The surface covered by the starting nanobody lay mainly on helices of the target, a peptidase M15A C-terminal domain-containing protein, and combined an acidic stretch with an aromatic patch. All structures and outcomes here were computed rather than measured, with each replacement judged from a predicted interface.

The target sequence: MQMDIEFMERLEDLRGAYDKPMPVTSGYRCSNHNASVSKTGPSGPHTTGKAVDIQVSGEDAHKLMTLALYHGFTGVGVRQRGPHQARFLHLDTLEADAKRPRPTLWSY

The starting nanobody, numbered sequentially rather than by an antibody scheme: QVQLVESGGGLVQAGDSLTLSCAASGRTSSIRQMGWFRQHPGKEREFVASILWAIGSTYYADSVKGRFTISRDDVKNMVYLQMNSLKPEDTAVYYCAASEPPRNFRGKRGPDYWGQGTQVTVSS

A model of the two together, with the target as the first chain:
Amino acid sequence: MQMDIEFMERLEDLRGAYDKPMPVTSGYRCSNHNASVSKTGPSGPHTTGKAVDIQVSGEDAHKLMTLALYHGFTGVGVRQRGPHQARFLHLDTLEADAKRPRPTLWSY
Amino acid sequence: QVQLVESGGGLVQAGDSLTLSCAASGRTSSIRQMGWFRQHPGKEREFVASILWAIGSTYYADSVKGRFTISRDDVKNMVYLQMNSLKPEDTAVYYCAASEPPRNFRGKRGPDYWGQGTQVTVSS
């Protein structure tokens, strides 16, 4: 299983409104890979095919986050510290469950 | 359901201005984007302009940038297209469009709702 079709359509709608390059730095991760690179373990957001990380910083990150919320992205993770190439937003469309509030915002 | 009704079309001369209006009615509270498309004879509908309702961001096709302006009246549930410096190539049927979730109107997926269209004819 890779990326969810409905998620990718919503992401393309977001891309159209953002209207700038939107480099995806992370998409689907299998359970083993996600557990090795993320504290979310084998069942984190990227294992669902409904999450991406987008390299973006500063004013552009503010714009992208505004549009993402309006487009119905429910999970937003913010990394805006460190070198510019390491800064990103995590965006997902997951629904809330017992272990995972949604909508929500967090920082890394 | 949402109904969209266009008005303001007609016959004008090249260089003239014209304002199109679109009234939205029905279950409009969930609409997050409205816009305009046009269809030239024998061609598919093409994107003209759109607005993200609450945010106010506007988008235009390259062929109309600088000449056309989209705007909205939140109270009346109206969207407008001000068309200045009209050219014969602007001749088309103009359609109002709306979407509940915002869409990339420049992409392959279209709006959720369409109006019936209004003819604009620009003579040389």

The binder's CDR1 and CDR2 loops gathered around target Tyr70, while CDR3 reached across to target Glu9, Glu12, Asp13 and Asp19. Every replacement was made in the binder, on the running best, which at first was this starting design.

## Position 106

With lysine in place of Arg106 in CDR3, predicted recognition of the target was about equal to that of the running best. The arginine had hydrogen-bonded to the backbone of target Gly16 and formed a salt bridge with target Asp19. Lysine held no steady contact, suggesting these links were dispensable. Arginine stayed.

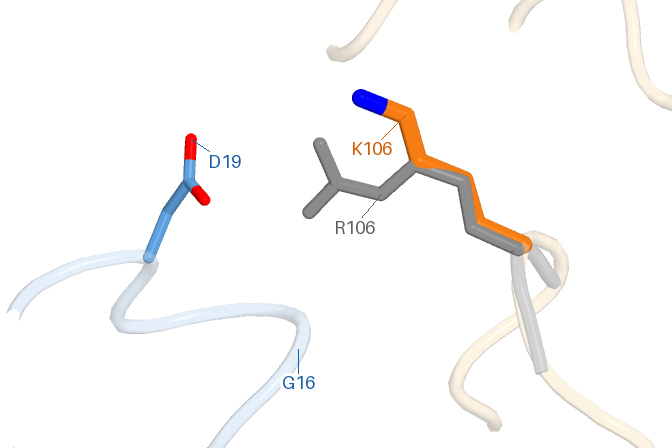
Lysine in place of Arg106 near Gly16 and Asp19, with the old side chain gray, the new one orange and target residues blue. Only one of the repeated predictions is pictured each time, with dashes for its possible hydrogen bonds; the discussion ignores those that don't recur across predictions.

## Position 53

Of the running best and the variant with phenylalanine in place of Trp53, the better predicted binder was the running best, by far. This CDR2 tryptophan had only grazed target Tyr70, yet the variant found no reliable pose. The contacts did not explain this; perhaps the larger ring supported the loop.

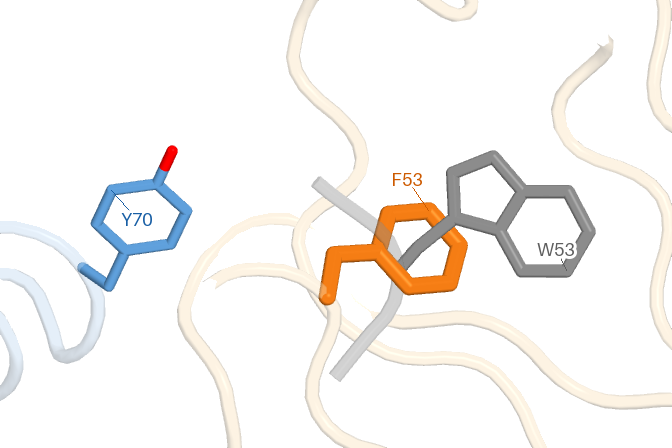
Phenylalanine in place of Trp53, beside target Tyr70.

## Position 109

For predicted binding, asparagine in place of Arg109 was very harmful. This CDR3 arginine had packed against target Glu9, hydrogen-bonded to its backbone and formed a salt bridge with target Asp13. The variant had no dependable placement, probably because asparagine lacked both reach and charge.

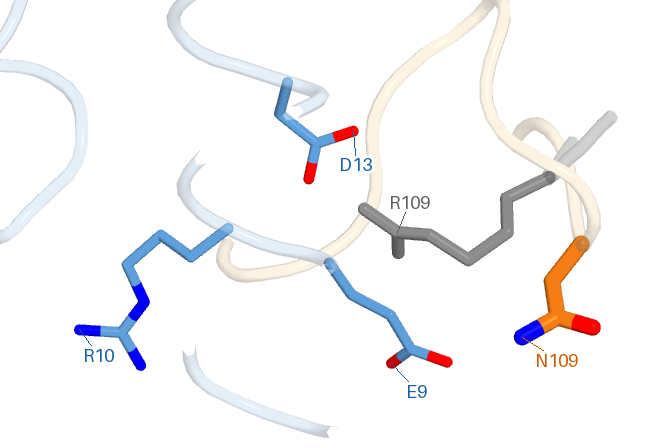
Asparagine in place of Arg109, overlaid on the earlier pose with target Glu9, Arg10 and Asp13.

## Positions 106 and 109

The variant with asparagine in place of Arg106 and serine in place of Arg109 was predicted to perform far worse than the running best. Neutral residues could not keep the salt bridges to target Asp19 and Asp13, and no convincing complex emerged. Losing Arg109 might have been enough.

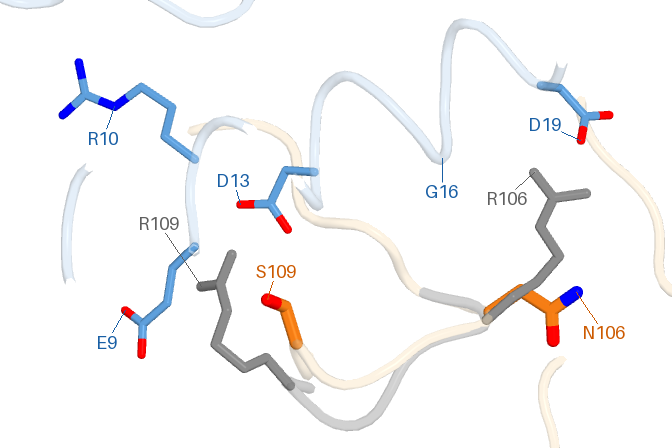
Asparagine in place of Arg106 and serine in place of Arg109, overlaid on the earlier pose with target Glu9, Asp13 and Asp19.

## Positions 32 and 54

Lysine in place of Arg32 in CDR1, with glutamate in place of Ala54 in CDR2, left the binder's predicted hold tighter. Both positions still packed against target Tyr70 and hydrogen-bonded to it through their backbones, while the arginine's bond to the tyrosine's backbone disappeared. The contacts did not explain the gain, and neither replacement could be credited alone. This variant became the running best.

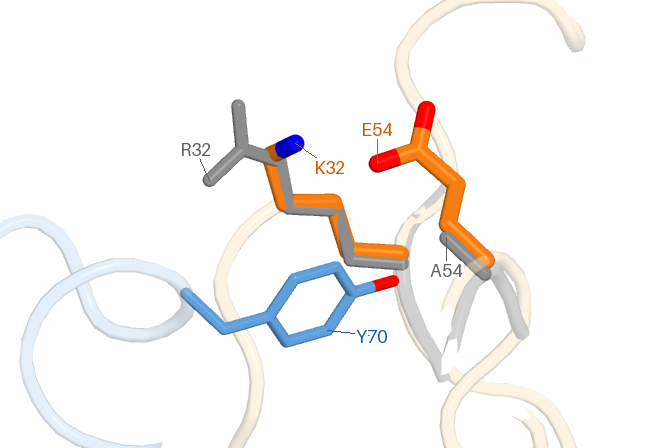
Lysine in place of Arg32 and glutamate in place of Ala54, around target Tyr70.

## Positions 52 and 102

Proline in place of Leu52, with valine in place of Pro102, sharply decreased predicted affinity. The CDR2 leucine had rested on target Tyr70, and the CDR3 proline on target Tyr70 and His71. The variant's position was uncertain; adding or removing proline's rigid ring may have reshaped either loop.

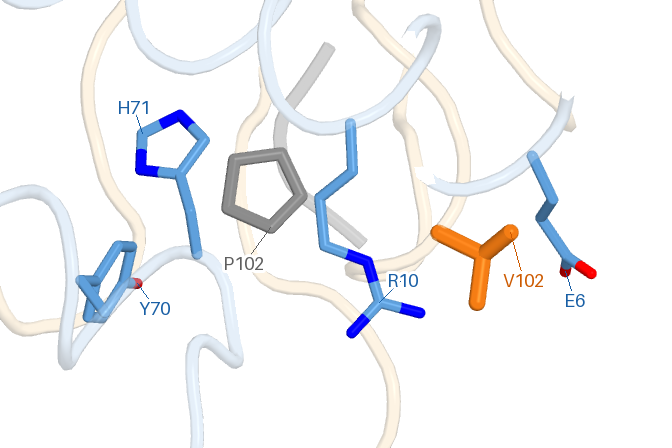
Valine in place of Pro102, overlaid on the earlier pose with target Tyr70 and His71.

## Position 103

With leucine in place of Arg103 in CDR3, predicted recognition was much poorer than in the running best. The arginine had lain against target Asp13, and no reliable pose remained. Even without a salt bridge, its positive charge plausibly suited this acidic surface better than a hydrocarbon did.

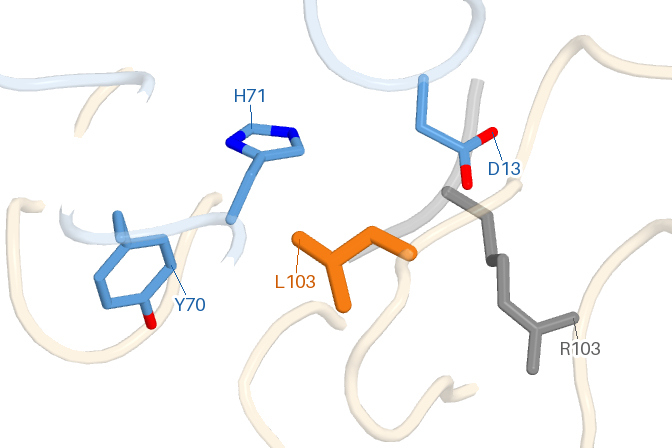
Leucine in place of Arg103, overlaid on the earlier pose with target Asp13, Tyr70 and His71.

## Positions 59 and 103

Between the running best and the variant with arginine in place of Tyr59 and serine in place of Arg103, the prediction strongly favored the running best. The CDR2 tyrosine had packed on target Ala17 and hydrogen-bonded to its backbone. Its ring and the charge beside target Asp13 went together, and either loss might explain the unsettled pose.

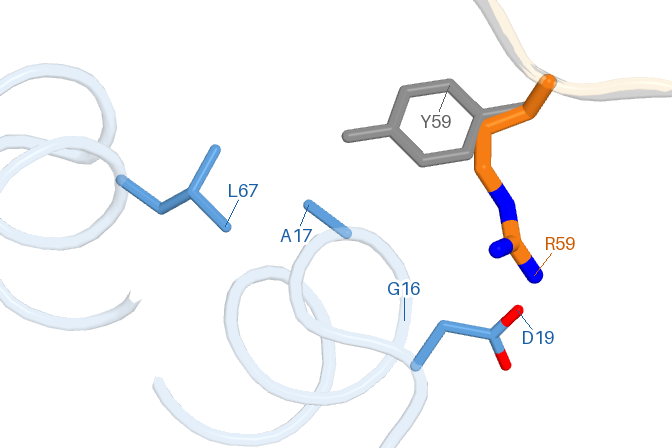
Arginine in place of Tyr59, overlaid on the earlier pose with target Gly16, Ala17 and Leu67.

## Positions 103 and 104

Glutamate in place of Arg103, with threonine in place of Asn104, was highly detrimental to modelled binding. The CDR3 asparagine had hydrogen-bonded to target Glu12, bonded through its backbone to target Asp13 and packed on target Gly16. No trustworthy pose survived. Branched threonine may have fitted poorly, or glutamate may have repelled the nearby acids.

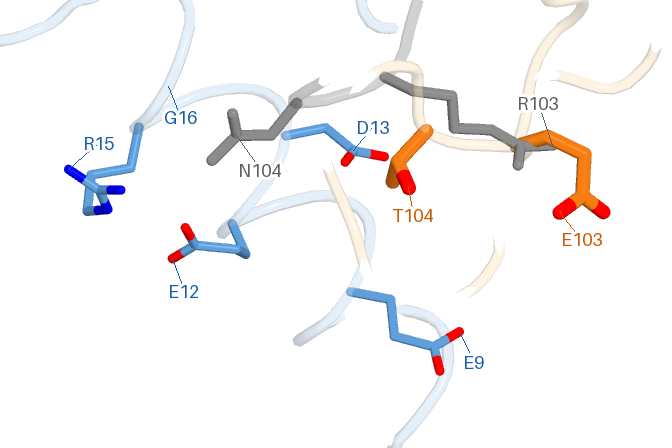
Glutamate in place of Arg103 and threonine in place of Asn104, overlaid on the earlier pose with target Glu12, Asp13 and Gly16.

## Positions 59 and 104

The variant with histidine in place of Tyr59 and threonine in place of Asn104 fell far below the running best in predicted binding. It could not be placed with confidence. Shorter side chains may have missed the hydrogen bonds to target Ala17 and Glu12, though the effects were inseparable.

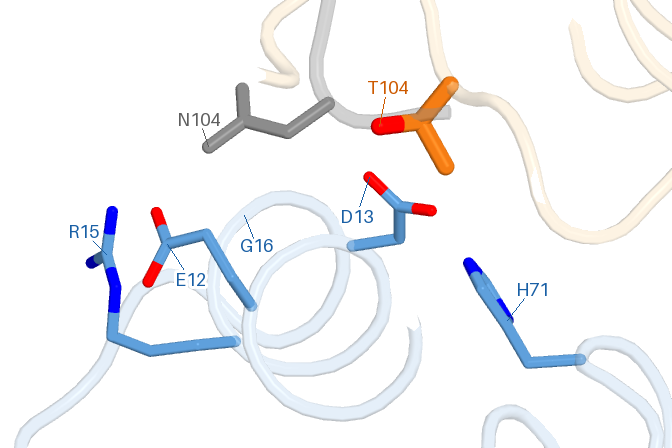
Threonine in place of Asn104, overlaid on the earlier pose with target Glu12, Asp13 and Gly16.

## Positions 52 and 54

Isoleucine in place of Leu52, with serine in place of Glu54, left the predicted hold much looser. Both original residues had packed on target Tyr70, and the variant had no clear pose. Altered branching or a shorter side chain could have spoiled the fit around that ring.

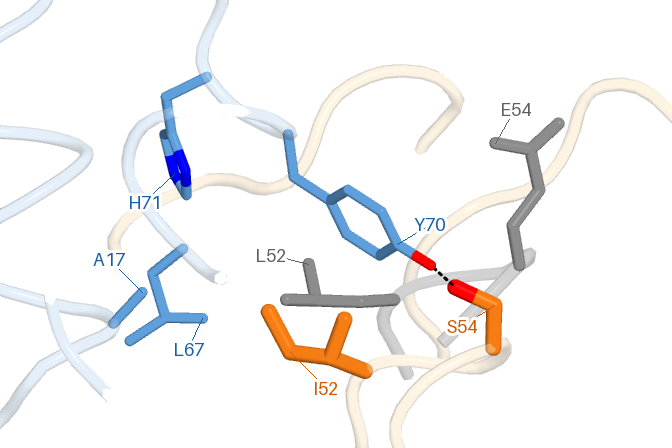
Isoleucine in place of Leu52 and serine in place of Glu54, near target Leu67, Tyr70 and His71.

## Positions 104 and 106

Lysine in place of both Asn104 and Arg106 greatly lowered predicted affinity, leaving no dependable complex. In this running best, Arg106 only brushed target Asp19, and lysine there had been tolerated earlier. Suspicion therefore fell on position 104, where a long chain may not have fitted against target Gly16.

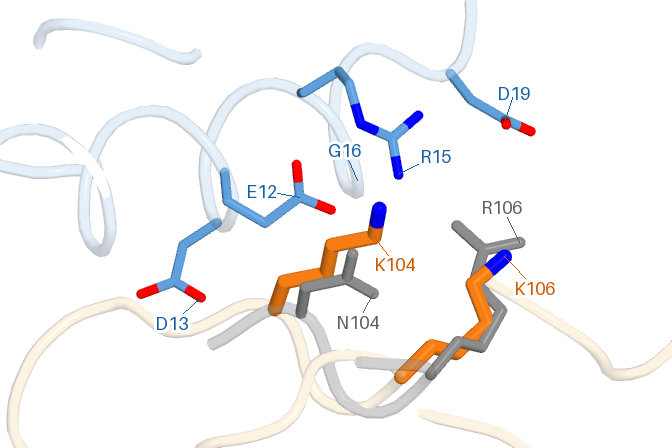
Lysine in place of Asn104 and Arg106, overlaid on the earlier pose with target Glu12, Gly16 and Asp19.

## Positions 59 and 103 again

With methionine in place of Tyr59 and histidine in place of Arg103, predicted recognition was far poorer and the pose unresolved. Methionine had no hydroxyl to offer target Ala17, and largely neutral histidine little charge for target Asp13. Either could have mattered.

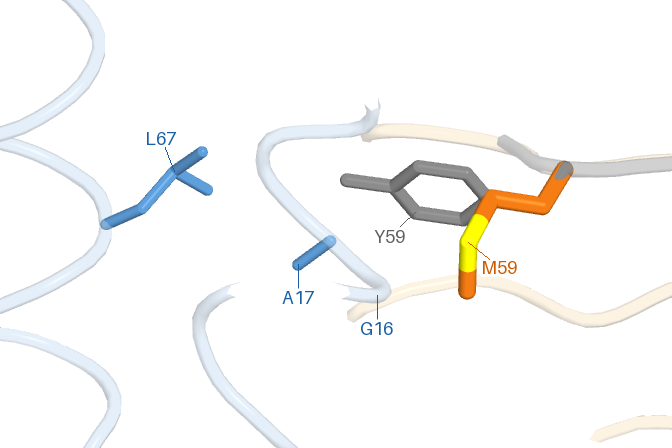
Methionine in place of Tyr59, overlaid on the earlier pose with target Gly16, Ala17 and Leu67.

## Positions 32 and 104

Of the running best and the variant with tyrosine in place of Lys32 and glutamine in place of Asn104, the running best was much the better predicted binder. The variant docked differently. Position 32 moved from target Tyr70 to Gly72. Position 104 left target Glu12, Asp13 and Gly16, hydrogen-bonding instead with target Arg10, Thr93 and Glu95. These new bonds evidently did not compensate for the original fit.

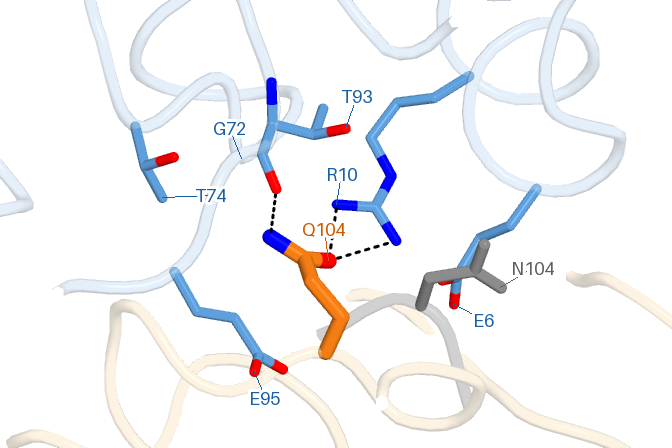
Glutamine in place of Asn104, with the old binder overlaid on the new pose near target Arg10, Thr93 and Glu95.

## Position 32

For predicted binding, asparagine in place of Lys32 was severely harmful, and no firm pose was found. Arginine and lysine had both packed against target Tyr70, suggesting that this position needed their length, their positive charge or both.

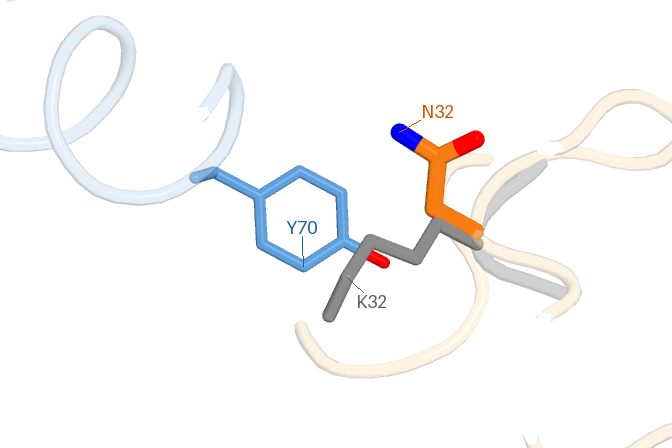
Asparagine in place of Lys32, overlaid on the earlier pose with target Tyr70.

## Position 103 again

The variant with glutamate in place of Arg103, this time alone, was predicted to perform far worse than the running best. With an acid where arginine had met target Asp13, it lacked a reliable pose. Since neutral leucine had also fared badly, losing arginine probably mattered beyond any added repulsion.

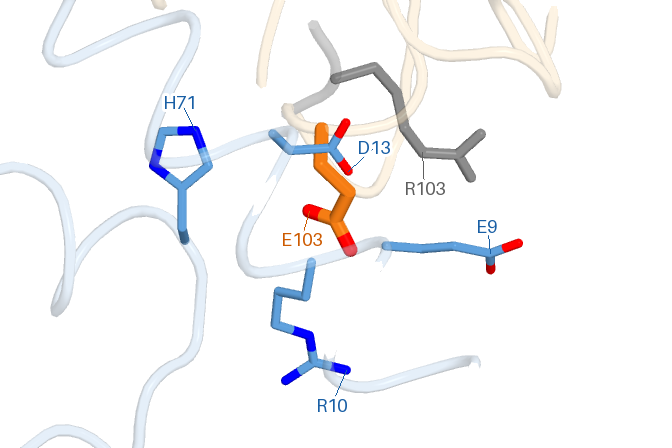
Glutamate in place of Arg103, overlaid on the earlier pose with target Glu9, Arg10 and Asp13.

## Positions 32 and 104 again

Glutamine in place of Lys32, with tyrosine in place of Asn104, greatly loosened the modelled hold. No convincing arrangement emerged. Glutamine removed the charge beside target Tyr70, while tyrosine may have been too bulky against target Gly16.

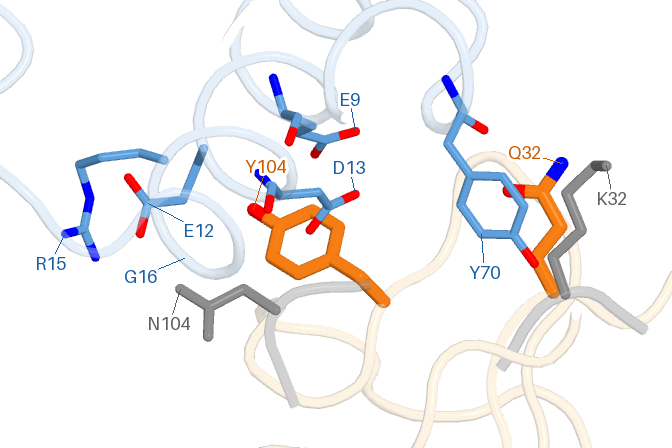
Glutamine in place of Lys32 and tyrosine in place of Asn104, overlaid on the earlier pose with target Asp13, Gly16 and Tyr70.

## Positions 32 and 34

Histidine in place of Lys32, with isoleucine in place of Met34, steeply decreased predicted affinity and left the pose uncertain. Losing lysine from target Tyr70 was a plausible cause. Met34 had no steady target contact, but replacing it could have disturbed CDR1 from within.

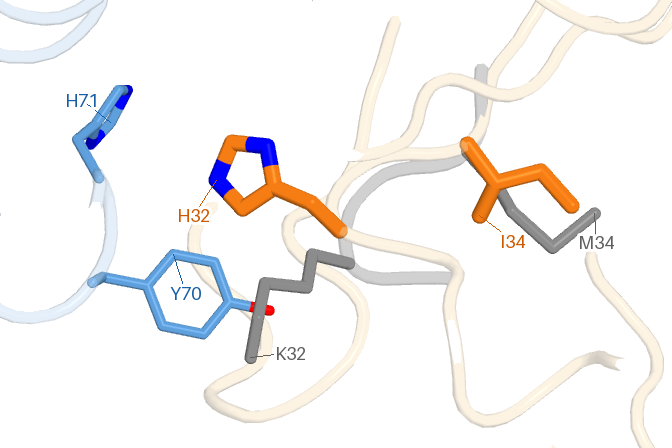
Histidine in place of Lys32 and isoleucine in place of Met34, overlaid on the earlier pose with target Tyr70 and His71.

## Position 57

With phenylalanine in place of Ser57 in CDR2, predicted recognition improved over the running best. Serine had made no lasting contact, whereas phenylalanine packed against target Lys63 and Leu67. Its ring probably added hydrophobic contact with the leucine and the lysine's hydrocarbon stem. The replacement was kept.

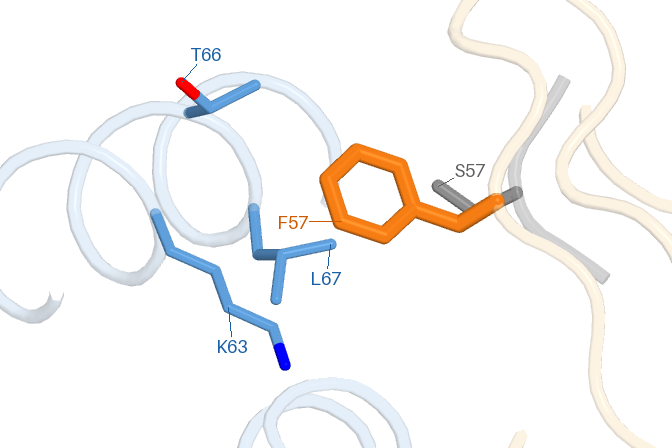
Phenylalanine in place of Ser57, near target Lys63, Thr66 and Leu67.

## What the predictions favored

That last variant was the overall best, carrying lysine in place of Arg32, glutamate in place of Ala54 and phenylalanine in place of Ser57. Its predicted binding was far better than the start's, although the modelled interface was only moderately certain.

The final sequence: QVQLVESGGGLVQAGDSLTLSCAASGRTSSIKQMGWFRQHPGKEREFVASILWEIGFTYYADSVKGRFTISRDDVKNMVYLQMNSLKPEDTAVYYCAASEPPRNFRGKRGPDYWGQGTQVTVSS

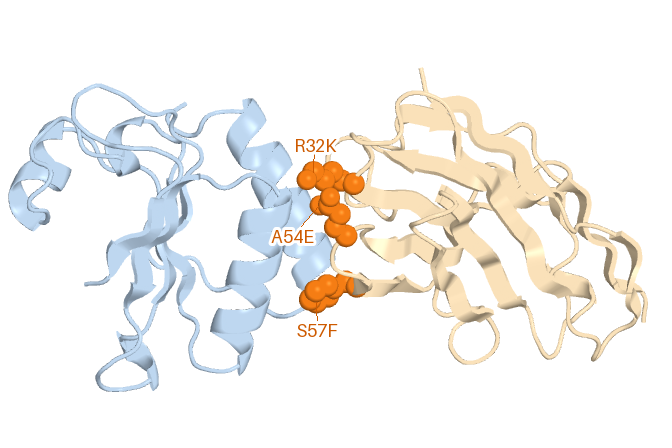
The whole final complex, with the target pale blue, the binder pale orange and side chains that differ from the start as orange spheres.

The predictions favored a close enclosure of target Tyr70 by binder Lys32, Leu52, Glu54, Ile55 and Pro102. Position 32 suited a long, positive side chain, and position 53, whose backbone finally hydrogen-bonded to that tyrosine, preferred tryptophan to phenylalanine. An aromatic ring at binder position 57 extended the interface onto target Lys63 and Leu67.

Along the acidic stretch, the predictions favored binder Arg103 and Arg109 near target Asp13 and Glu9, while position 106 accepted lysine. They also supported keeping binder Tyr59 against target Ala17 and compact Asn104 beside target Asp13, though these were only replaced in pairs. They argued against neutral or acidic residues at 103, short neutral ones at 32 or 109 and, less certainly, extra bulk at 104 or reshaping the loops around target Tyr70.